The starting design was a nanobody (VHH) of 120 residues that sat against a mostly helical face of its target, a DUF1878 domain-containing protein from Bacillus. All structures and effects described here were predicted, and none came from measurement.

Target sequence: MNDLERRIQMIEFRQELLFQNDGFSRLVYEYDLTREQRDKFYDLMELYSKRITDGEKVSHHSFEQEVYEISPQNDNNYHFVEFITKELFEAGRWEIVFKALYGKTPKYKNLFE

Starting design: QWQLVESGGGLVQAGGSLRLSCTASGFDIDDVSLGWYRQTAGNEREWVALISRSGHTFYADSVKGRFTISRDNAKNTVYLQMNSLKPEDTAVYYCTAFSVSRSGGEREYWGQGTPVTVSS

Here is the predicted structure of the unmutated complex.
Amino acid sequence: MNDLERRIQMIEFRQELLFQNDGFSRLVYEYDLTREQRDKFYDLMELYSKRITDGEKVSHHSFEQEVYEISPQNDNNYHFVEFITKELFEAGRWEIVFKALYGKTPKYKNLFE
Amino acid sequence: QWQLVESGGGLVQAGGSLRLSCTASGFDIDDVSLGWYRQTAGNEREWVALISRSGHTFYADSVKGRFTISRDNAKNTVYLQMNSLKPEDTAVYYCTAFSVSRSGGEREYWGQGTPVTVSS
């Protein structure tokens, strides 16, 4: 795929995000995720949902590192990880993941009690 | 009726390699994510690797750089290439196929397990 084709595909994706205009789509746009990165993040959420549902205790640190690997342009941006996971929770998607990773933190613990 | 059948387990020296295979029958793997879990005696089953429907891969920290998961949808098979094996990798390895819908509706399949022993 040549550079022009890649740029057109990114423009098309960003137009889709603007048309969808929900909280998650706005974060994908704002933090410059590609369609591939967004799709891989969805797969990560599915993996973590399964692990948590199966009773496994998951690591917040490992989750963040995986998100940074998916989106290197957002490396070490822990706010991005929190926001994008929270937006999916608010949209009713993979809710157990945000609860498991953030639900015991001071900022959010009263939300789940 | 469906089935997942693992093969390729066995005894290997530390530093060696094994390739696990898991073949599905009774369903096509095209629409599911595939993964490997392992369980050591006296411990809970732990996730090892996942390959999504679209081919994205994820690995547990303990195996990153040493293990590679792959899928061959035409052969209805998922593989785990295990290199640089350590005694700590000794476990029964389980193949799984699953989908966790964004809106509900789930399918989950497990194999019977294949034992892997890594001697020092």

Numbering runs sequentially along each chain and follows no antibody scheme. In the binder's CDR2, Ser52 and His56 hydrogen-bonded to target Asp43, and Arg53 paired with target Glu46. Binder Trp47, Leu50 and Phe58 gathered around target Leu47. In CDR3, Thr96, Phe98 and Glu108 met target Lys50, while Arg102 rested on target Tyr42. Each candidate was compared with the parent sequence, meaning the best design up to that point.

## Candidate 1: S99N

The predicted grip of the S99N variant on the target neither tightened nor loosened. Serine and asparagine alike only grazed target Glu46 from this CDR3 position, and Ser99 was kept.

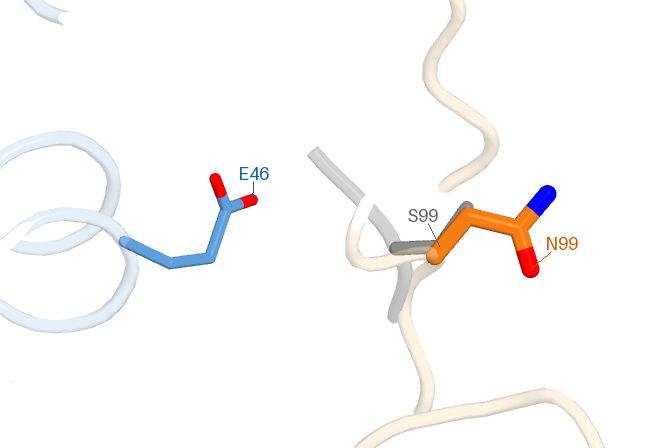
S99N beside target Glu46, with the old side chain in gray, the new one in orange and the target's residues in blue. These views use one predicted model apiece and draw its polar contacts as dashes; the discussion ignores those that don't recur across predictions.

## Candidate 2: S54Y+F58L+F98L+R102Y

Consider S54Y+F58L+F98L+R102Y. Relative to the parent sequence, predicted affinity was greatly lowered. Binder Phe58 had covered a patch including target Leu44 and Leu47, and Phe98 had lain against target Glu46 and Lys50. Removing both rings may have cost packing, but the variant could not be placed reliably, and no single change could be blamed.

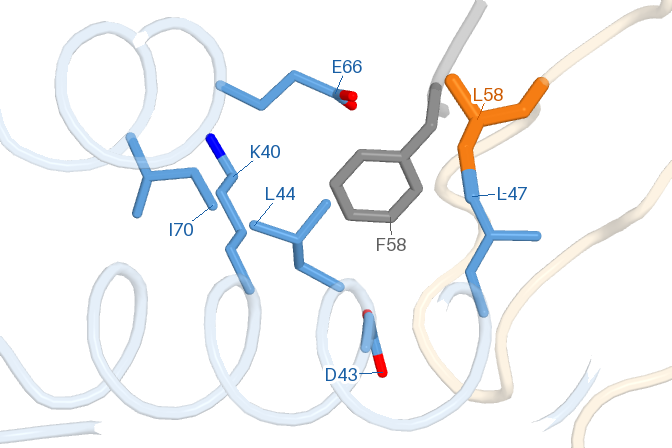
F58L with target Lys40, Asp43, Leu44, Leu47, Glu66 and Ile70.

## Candidate 3: R102P

Following R102P, the binder was predicted to bind far more strongly. Arg102 had touched target Tyr42 but brought its positive charge close to target Arg93. Proline instead nestled against target Arg93 and Trp94, forming a backbone-to-backbone hydrogen bond with the latter. Binder Val100 also gained a backbone hydrogen bond to target Trp94 and contact with target Lys50.

Proline is uncharged and restricts the backbone, so it probably both relieved repulsion and steadied CDR3. This variant became the parent sequence.

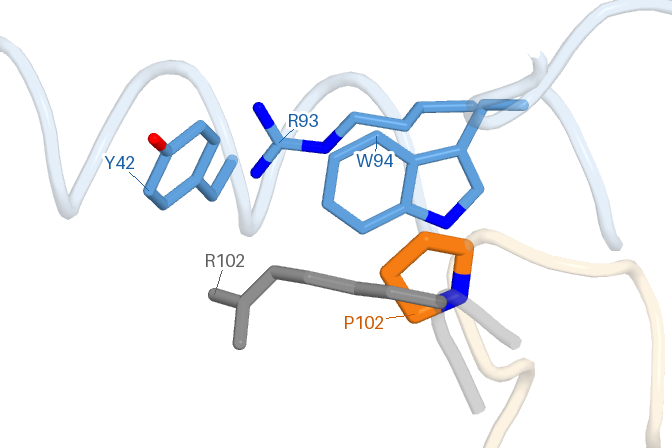
R102P with target Tyr42, Arg93 and Trp94.

## Candidate 4: Y59K+F98W+E108H

What Y59K+F98W+E108H did to computed binding was reduce it sharply. Binder Trp98 added a hydrogen bond to target Glu46, but Lys59 found no lasting partner, and His108 merely brushed target Lys50 where glutamate had formed a salt bridge. Binder Val100 also lost its recently gained contacts. The missing charge pair was a plausible cause, though not isolated here.

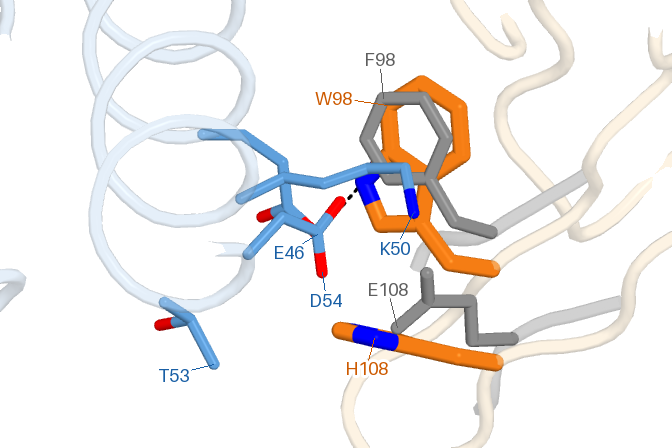
F98W+E108H with target Glu46, Lys50, Thr53 and Asp54.

## Candidate 5: S33I+F58I+S101R

Had S33I+F58I+S101R been adopted, the target would have been held far more weakly, by prediction. Isoleucine cannot supply the hydrogen bond that Ser33, in CDR1, made to target Glu46, nor the flat face of binder Phe58. With no dependable model of the complex, these explanations remained conjecture.

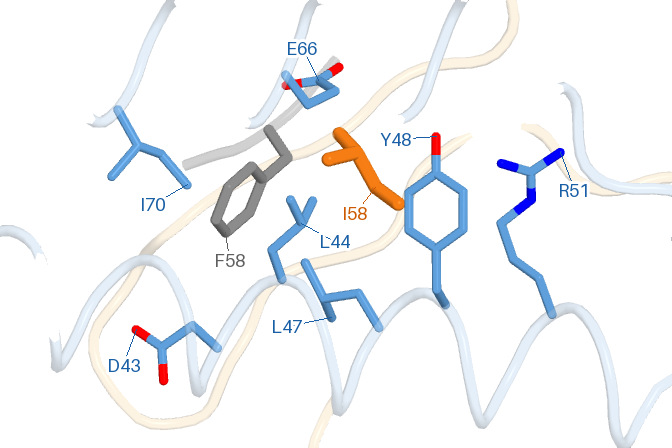
F58I amid target residues including Leu44, Leu47, Tyr48 and Glu66.

## Candidate 6: H56R

The modelled interaction made by the H56R variant lost much of its strength against the parent sequence. Binder His56 had hydrogen-bonded to both Glu36 and Asp43 of the target while lying along its Asp39 and Lys40. Arginine formed a salt bridge to Asp43 but no longer met Glu36. Even in this acidic patch, the fit of the compact ring appeared to matter more than added positive charge.

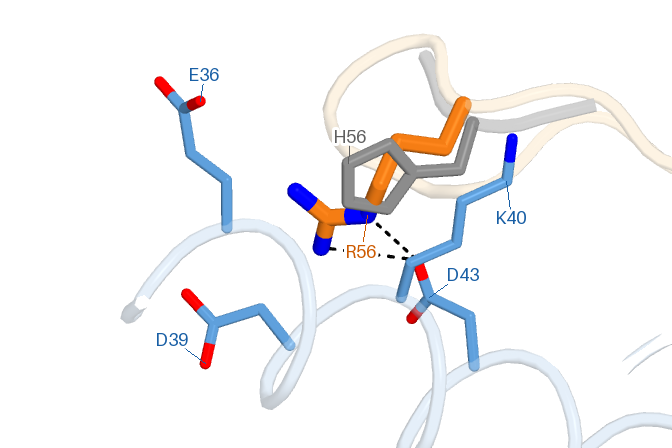
H56R with target Glu36, Asp39, Lys40 and Asp43.

## Candidate 7: H56L+F58M+T96E

The computed grip of the H56L+F58M+T96E variant stayed about the same. Binder Leu56 gave up the histidine's hydrogen bonds and settled against target Asp43, Leu44 and Leu47, while Met58 touched target Leu47 and Tyr48. In CDR3, Glu96 turned a packing contact with target Lys50 into a salt bridge. Gains may have offset losses, and the changes were not carried forward.

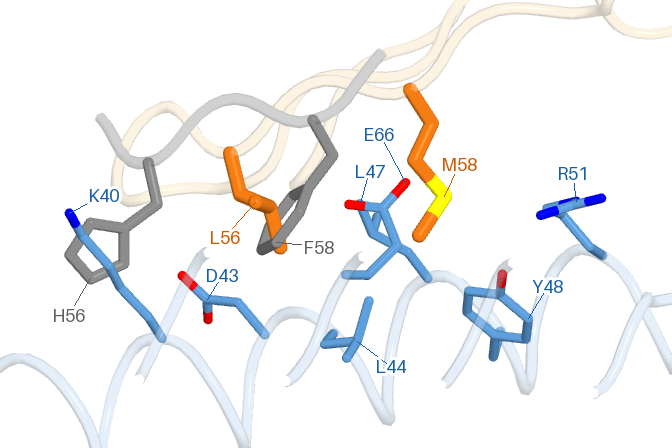
H56L+F58M amid target residues including Asp43, Leu44, Leu47 and Tyr48.

## Candidate 8: H56G

Consider H56G. Expected affinity fell far below that of the parent sequence. Lacking a side chain, binder Gly56 kept only a glancing contact with target Lys40 and no hydrogen bonds to target Glu36 or Asp43. Glycine may also have made CDR2 more flexible.

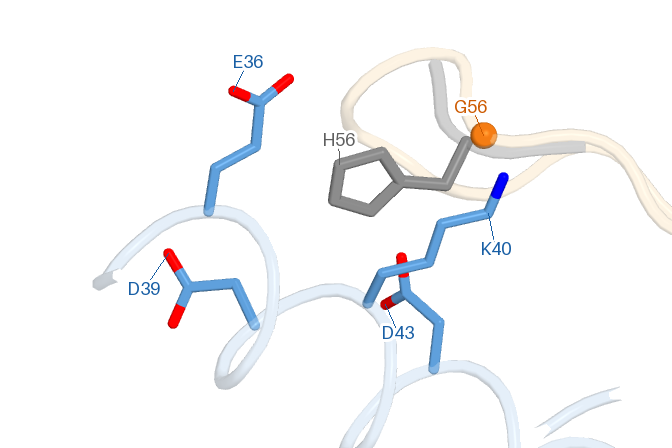
H56G with target Glu36, Asp39, Lys40 and Asp43.

## Candidate 9: H56T+F98R+S99K

Following H56T+F98R+S99K, modelled binding was much weaker. Binder Thr56 touched only target Lys40, and Lys99 made no stable contact. Binder Arg98 formed a salt bridge with target Glu46 but also sat near the like-charged target Lys50. The neutral phenylalanine had spanned both without that conflict, although losing His56 might alone have explained the result.

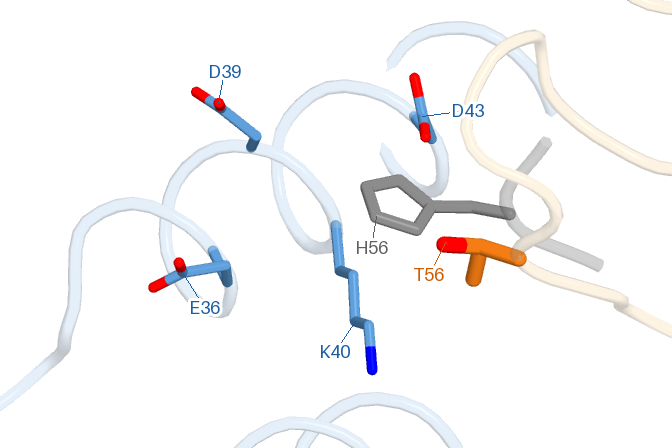
H56T with target Glu36, Asp39, Lys40 and Asp43.

## Candidate 10: E108M

What E108M did to predicted binding was reduce it greatly. Methionine still lay against target Lys50 but could not form a salt bridge, and binder Val100 lost contact with that lysine too. The attraction between binder Glu108 and the lysine apparently outweighed any repulsion from nearby target Asp54.

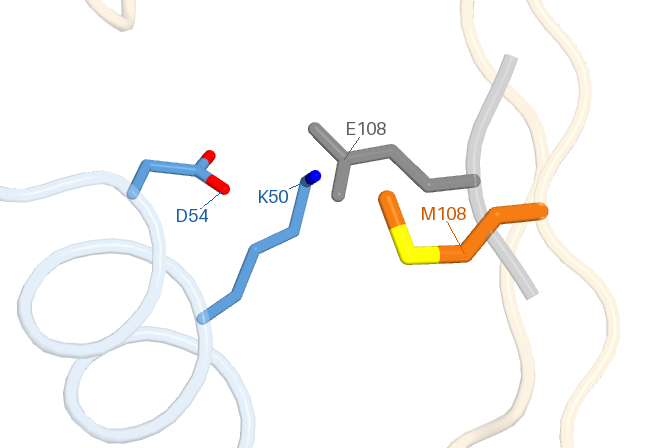
E108M with target Lys50 and Asp54.

## Candidate 11: S52N+H56Y+E106D

Had S52N+H56Y+E106D been adopted, the expected hold on the target would have been far weaker. Binder Ser52 and His56, both hydrogen-bonded to target Asp43, were enlarged together, whereas Glu106 had scarcely reached target Thr53. Crowding in CDR2 was possible, but no trustworthy binding arrangement emerged to show it.

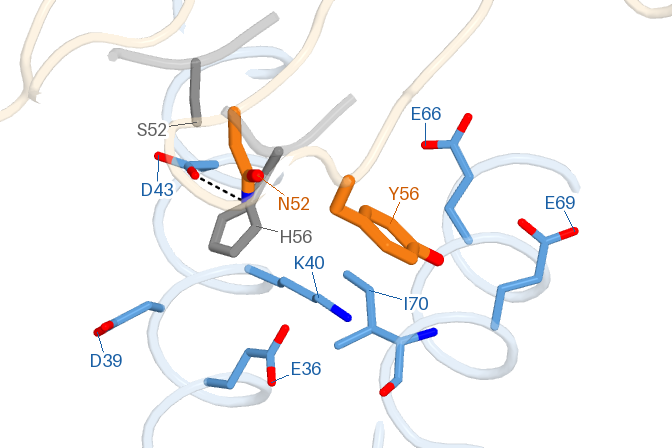
H56Y+S52N amid target residues including Glu36, Asp39, Lys40 and Asp43.

## Candidate 12: F58Q

The computed interaction made by the F58Q variant roughly kept the strength of the parent sequence. The binder shifted, and glutamine retained contact with target Leu47 while trading other packing for hydrogen bonds to target Arg51 and Glu66. Bonds from binder Ser52 to target Asp43 and from binder His56 to target Glu36 disappeared. The exchange seemed about even, and Phe58 stayed.

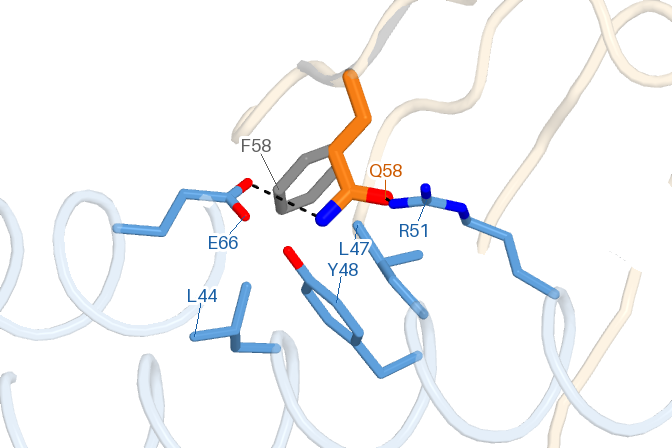
F58Q, with the old binder laid onto the new pose, beside target Leu44, Leu47, Tyr48, Arg51 and Glu66.

## Candidate 13: S52R+R53Y+Y59R

The predicted grip of the S52R+R53Y+Y59R variant loosened drastically. These CDR2 changes removed the arginine that paired with target Glu46 and put a long side chain where serine had fitted against target Asp43. Either could have hurt, but the variant's placement was too uncertain to tell.

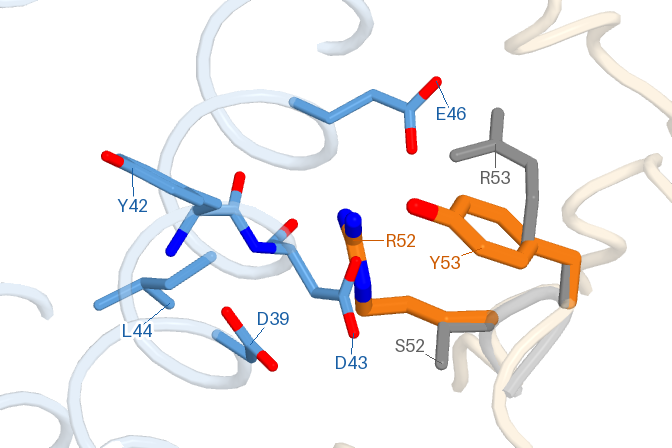
S52R+R53Y, laid onto the earlier design's pose, with target Asp39, Tyr42, Asp43, Leu44 and Glu46.

## Candidate 14: S54R+E106K+E108D

Consider S54R+E106K+E108D. Relative to the parent sequence, predicted affinity was raised. Binder Ser54 and Glu106 had hardly touched the target. Now Arg54 lay along target Asp39 and formed a salt bridge with target Asp43, while Lys106 hydrogen-bonded to target Thr53 and paired with target Asp54. Binder Asp108 preserved the bridge to target Lys50.

Matching these acids with positive charges probably helped, though the individual contributions were not separated. All three changes entered the parent sequence.

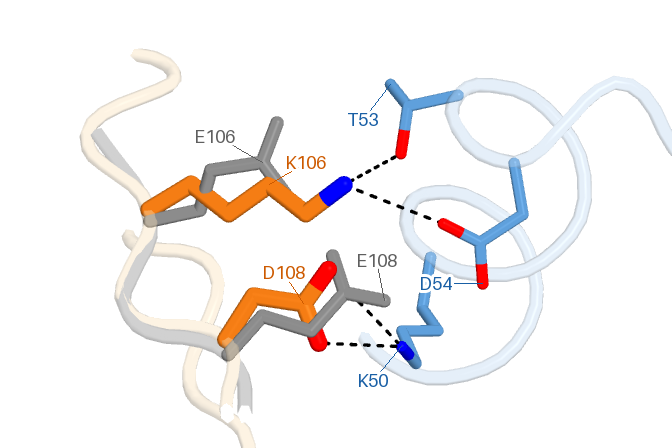
E108D+E106K with target Lys50, Thr53 and Asp54.

## Candidate 15: S33F+S52I+F58V+T96N

Following S33F+S52I+F58V+T96N, the binder was expected to bind far more weakly. The serines that had hydrogen-bonded to target Glu46 and Asp43 became bulky and nonpolar, and the ring over target Leu44 and Leu47 shrank to valine. No reliable complex was obtained, so the cause stayed unresolved.

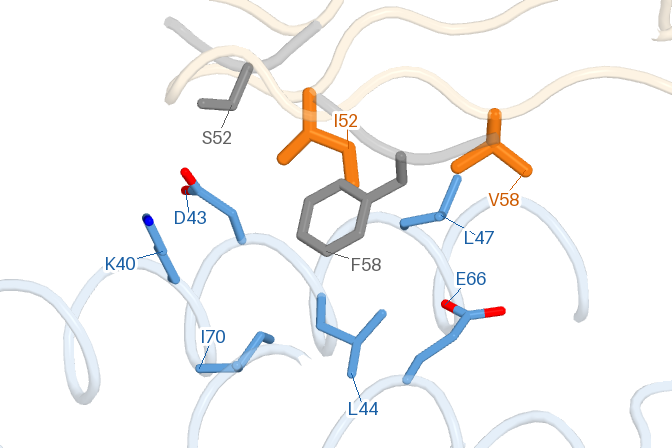
F58V+S52I with target Lys40, Asp43, Leu44, Leu47, Glu66 and Ile70.

## Candidate 16: H56Q

The modelled interaction made by the H56Q variant lost strength. Glutamine can sometimes mimic histidine's hydrogen bonding, but here it only leaned on target Lys40, and binder Ser52 also lost its bond to target Asp43. New packing by binder Tyr37, Trp47 and Leu50 apparently did not compensate.

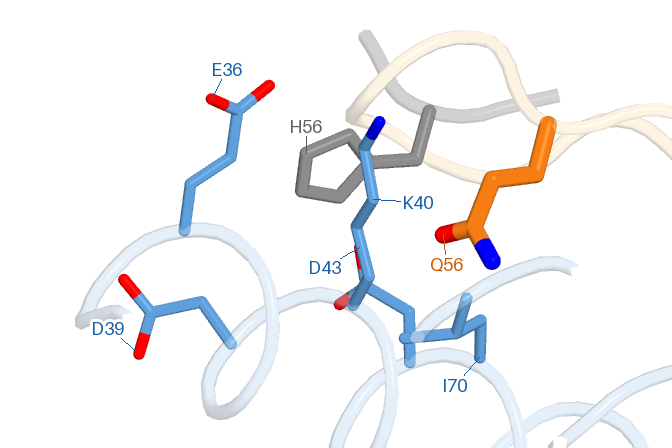
H56Q with target Glu36, Asp39, Lys40, Asp43 and Ile70.

## Candidate 17: L50F

Had L50F been adopted, the target would have been held about equally tightly, by prediction. The larger CDR2 side chain kept contact with target Leu47 and reached target Asp43, and binder Phe58 picked up target Glu66 and Ile70. Binder Lys106, however, lost its salt bridge to target Asp54, perhaps cancelling the gain. Leu50 was retained.

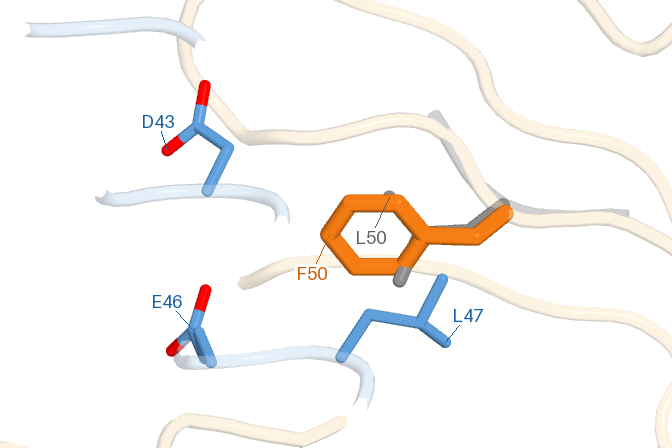
L50F with target Asp43, Glu46 and Leu47.

## Candidate 18: D28T+V32Y+L34T+D108E

The predicted interaction made by the D28T+V32Y+L34T+D108E variant gained strength over the parent sequence. The three CDR1 positions had no persistent target contact before or after. Binder Glu108, like aspartate, paired with target Lys50 near target Asp54, and binder Ser101 gained a backbone hydrogen bond to target Trp94. These contacts did not clearly explain the improvement, which may have involved loop shape. All four changes were carried forward.

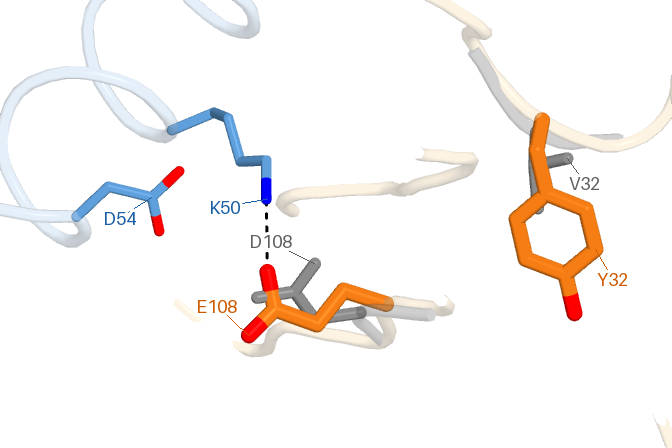
D108E+V32Y with target Lys50 and Asp54.

## Candidate 19: S52N

The computed grip of the S52N variant loosened greatly. Asparagine touched and hydrogen-bonded to target Asp43 just as serine had, so the contacts did not account for the loss. This CDR2 position may have had little room for a larger side chain, and Ser52 was kept.

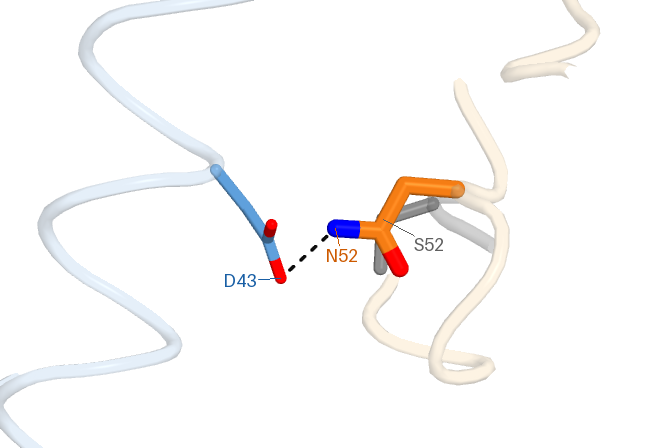
S52N with target Asp43.

## The resulting design and its interface

The best design was candidate 18, predicted to bind far more strongly than the start. It differed from the start by D28T+V32Y+L34T+S54R+R102P+E106K, position 108 having returned to glutamate.

Final design: QWQLVESGGGLVQAGGSLRLSCTASGFTIDDYSTGWYRQTAGNEREWVALISRRGHTFYADSVKGRFTISRDNAKNTVYLQMNSLKPEDTAVYYCTAFSVSPSGGKREYWGQGTPVTVSS

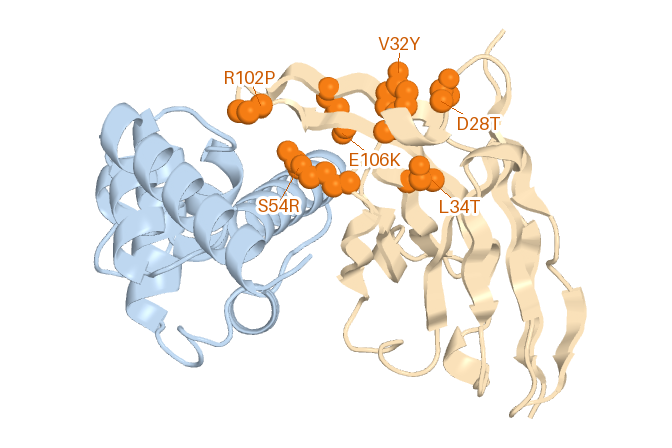
The whole final complex, with the target in pale blue, the binder in pale orange and side chains that differ from the start as orange spheres.

Against the target's acidic helix face of Glu36, Asp39, Asp43 and Glu46, the predictions favored a small serine at binder position 52 and histidine at 56, accompanied by arginines at 53 and 54. Every lone replacement of Ser52 or His56 weakened predicted binding. Binder Trp47, Leu50, Phe58 and Phe98 gave target Leu47 a nonpolar cover, with some latitude, since phenylalanine at 50 and glutamine at 58 were each tolerated.

In CDR3, the predictions favored proline at 102 against target Arg93 and Trp94, an acid at 108 for target Lys50 and, as part of a combined change, lysine at 106 for target Asp54. They argued against arginine at 102, a neutral side chain at 108, extra bulk at 52, and giving up His56 without compensating contacts.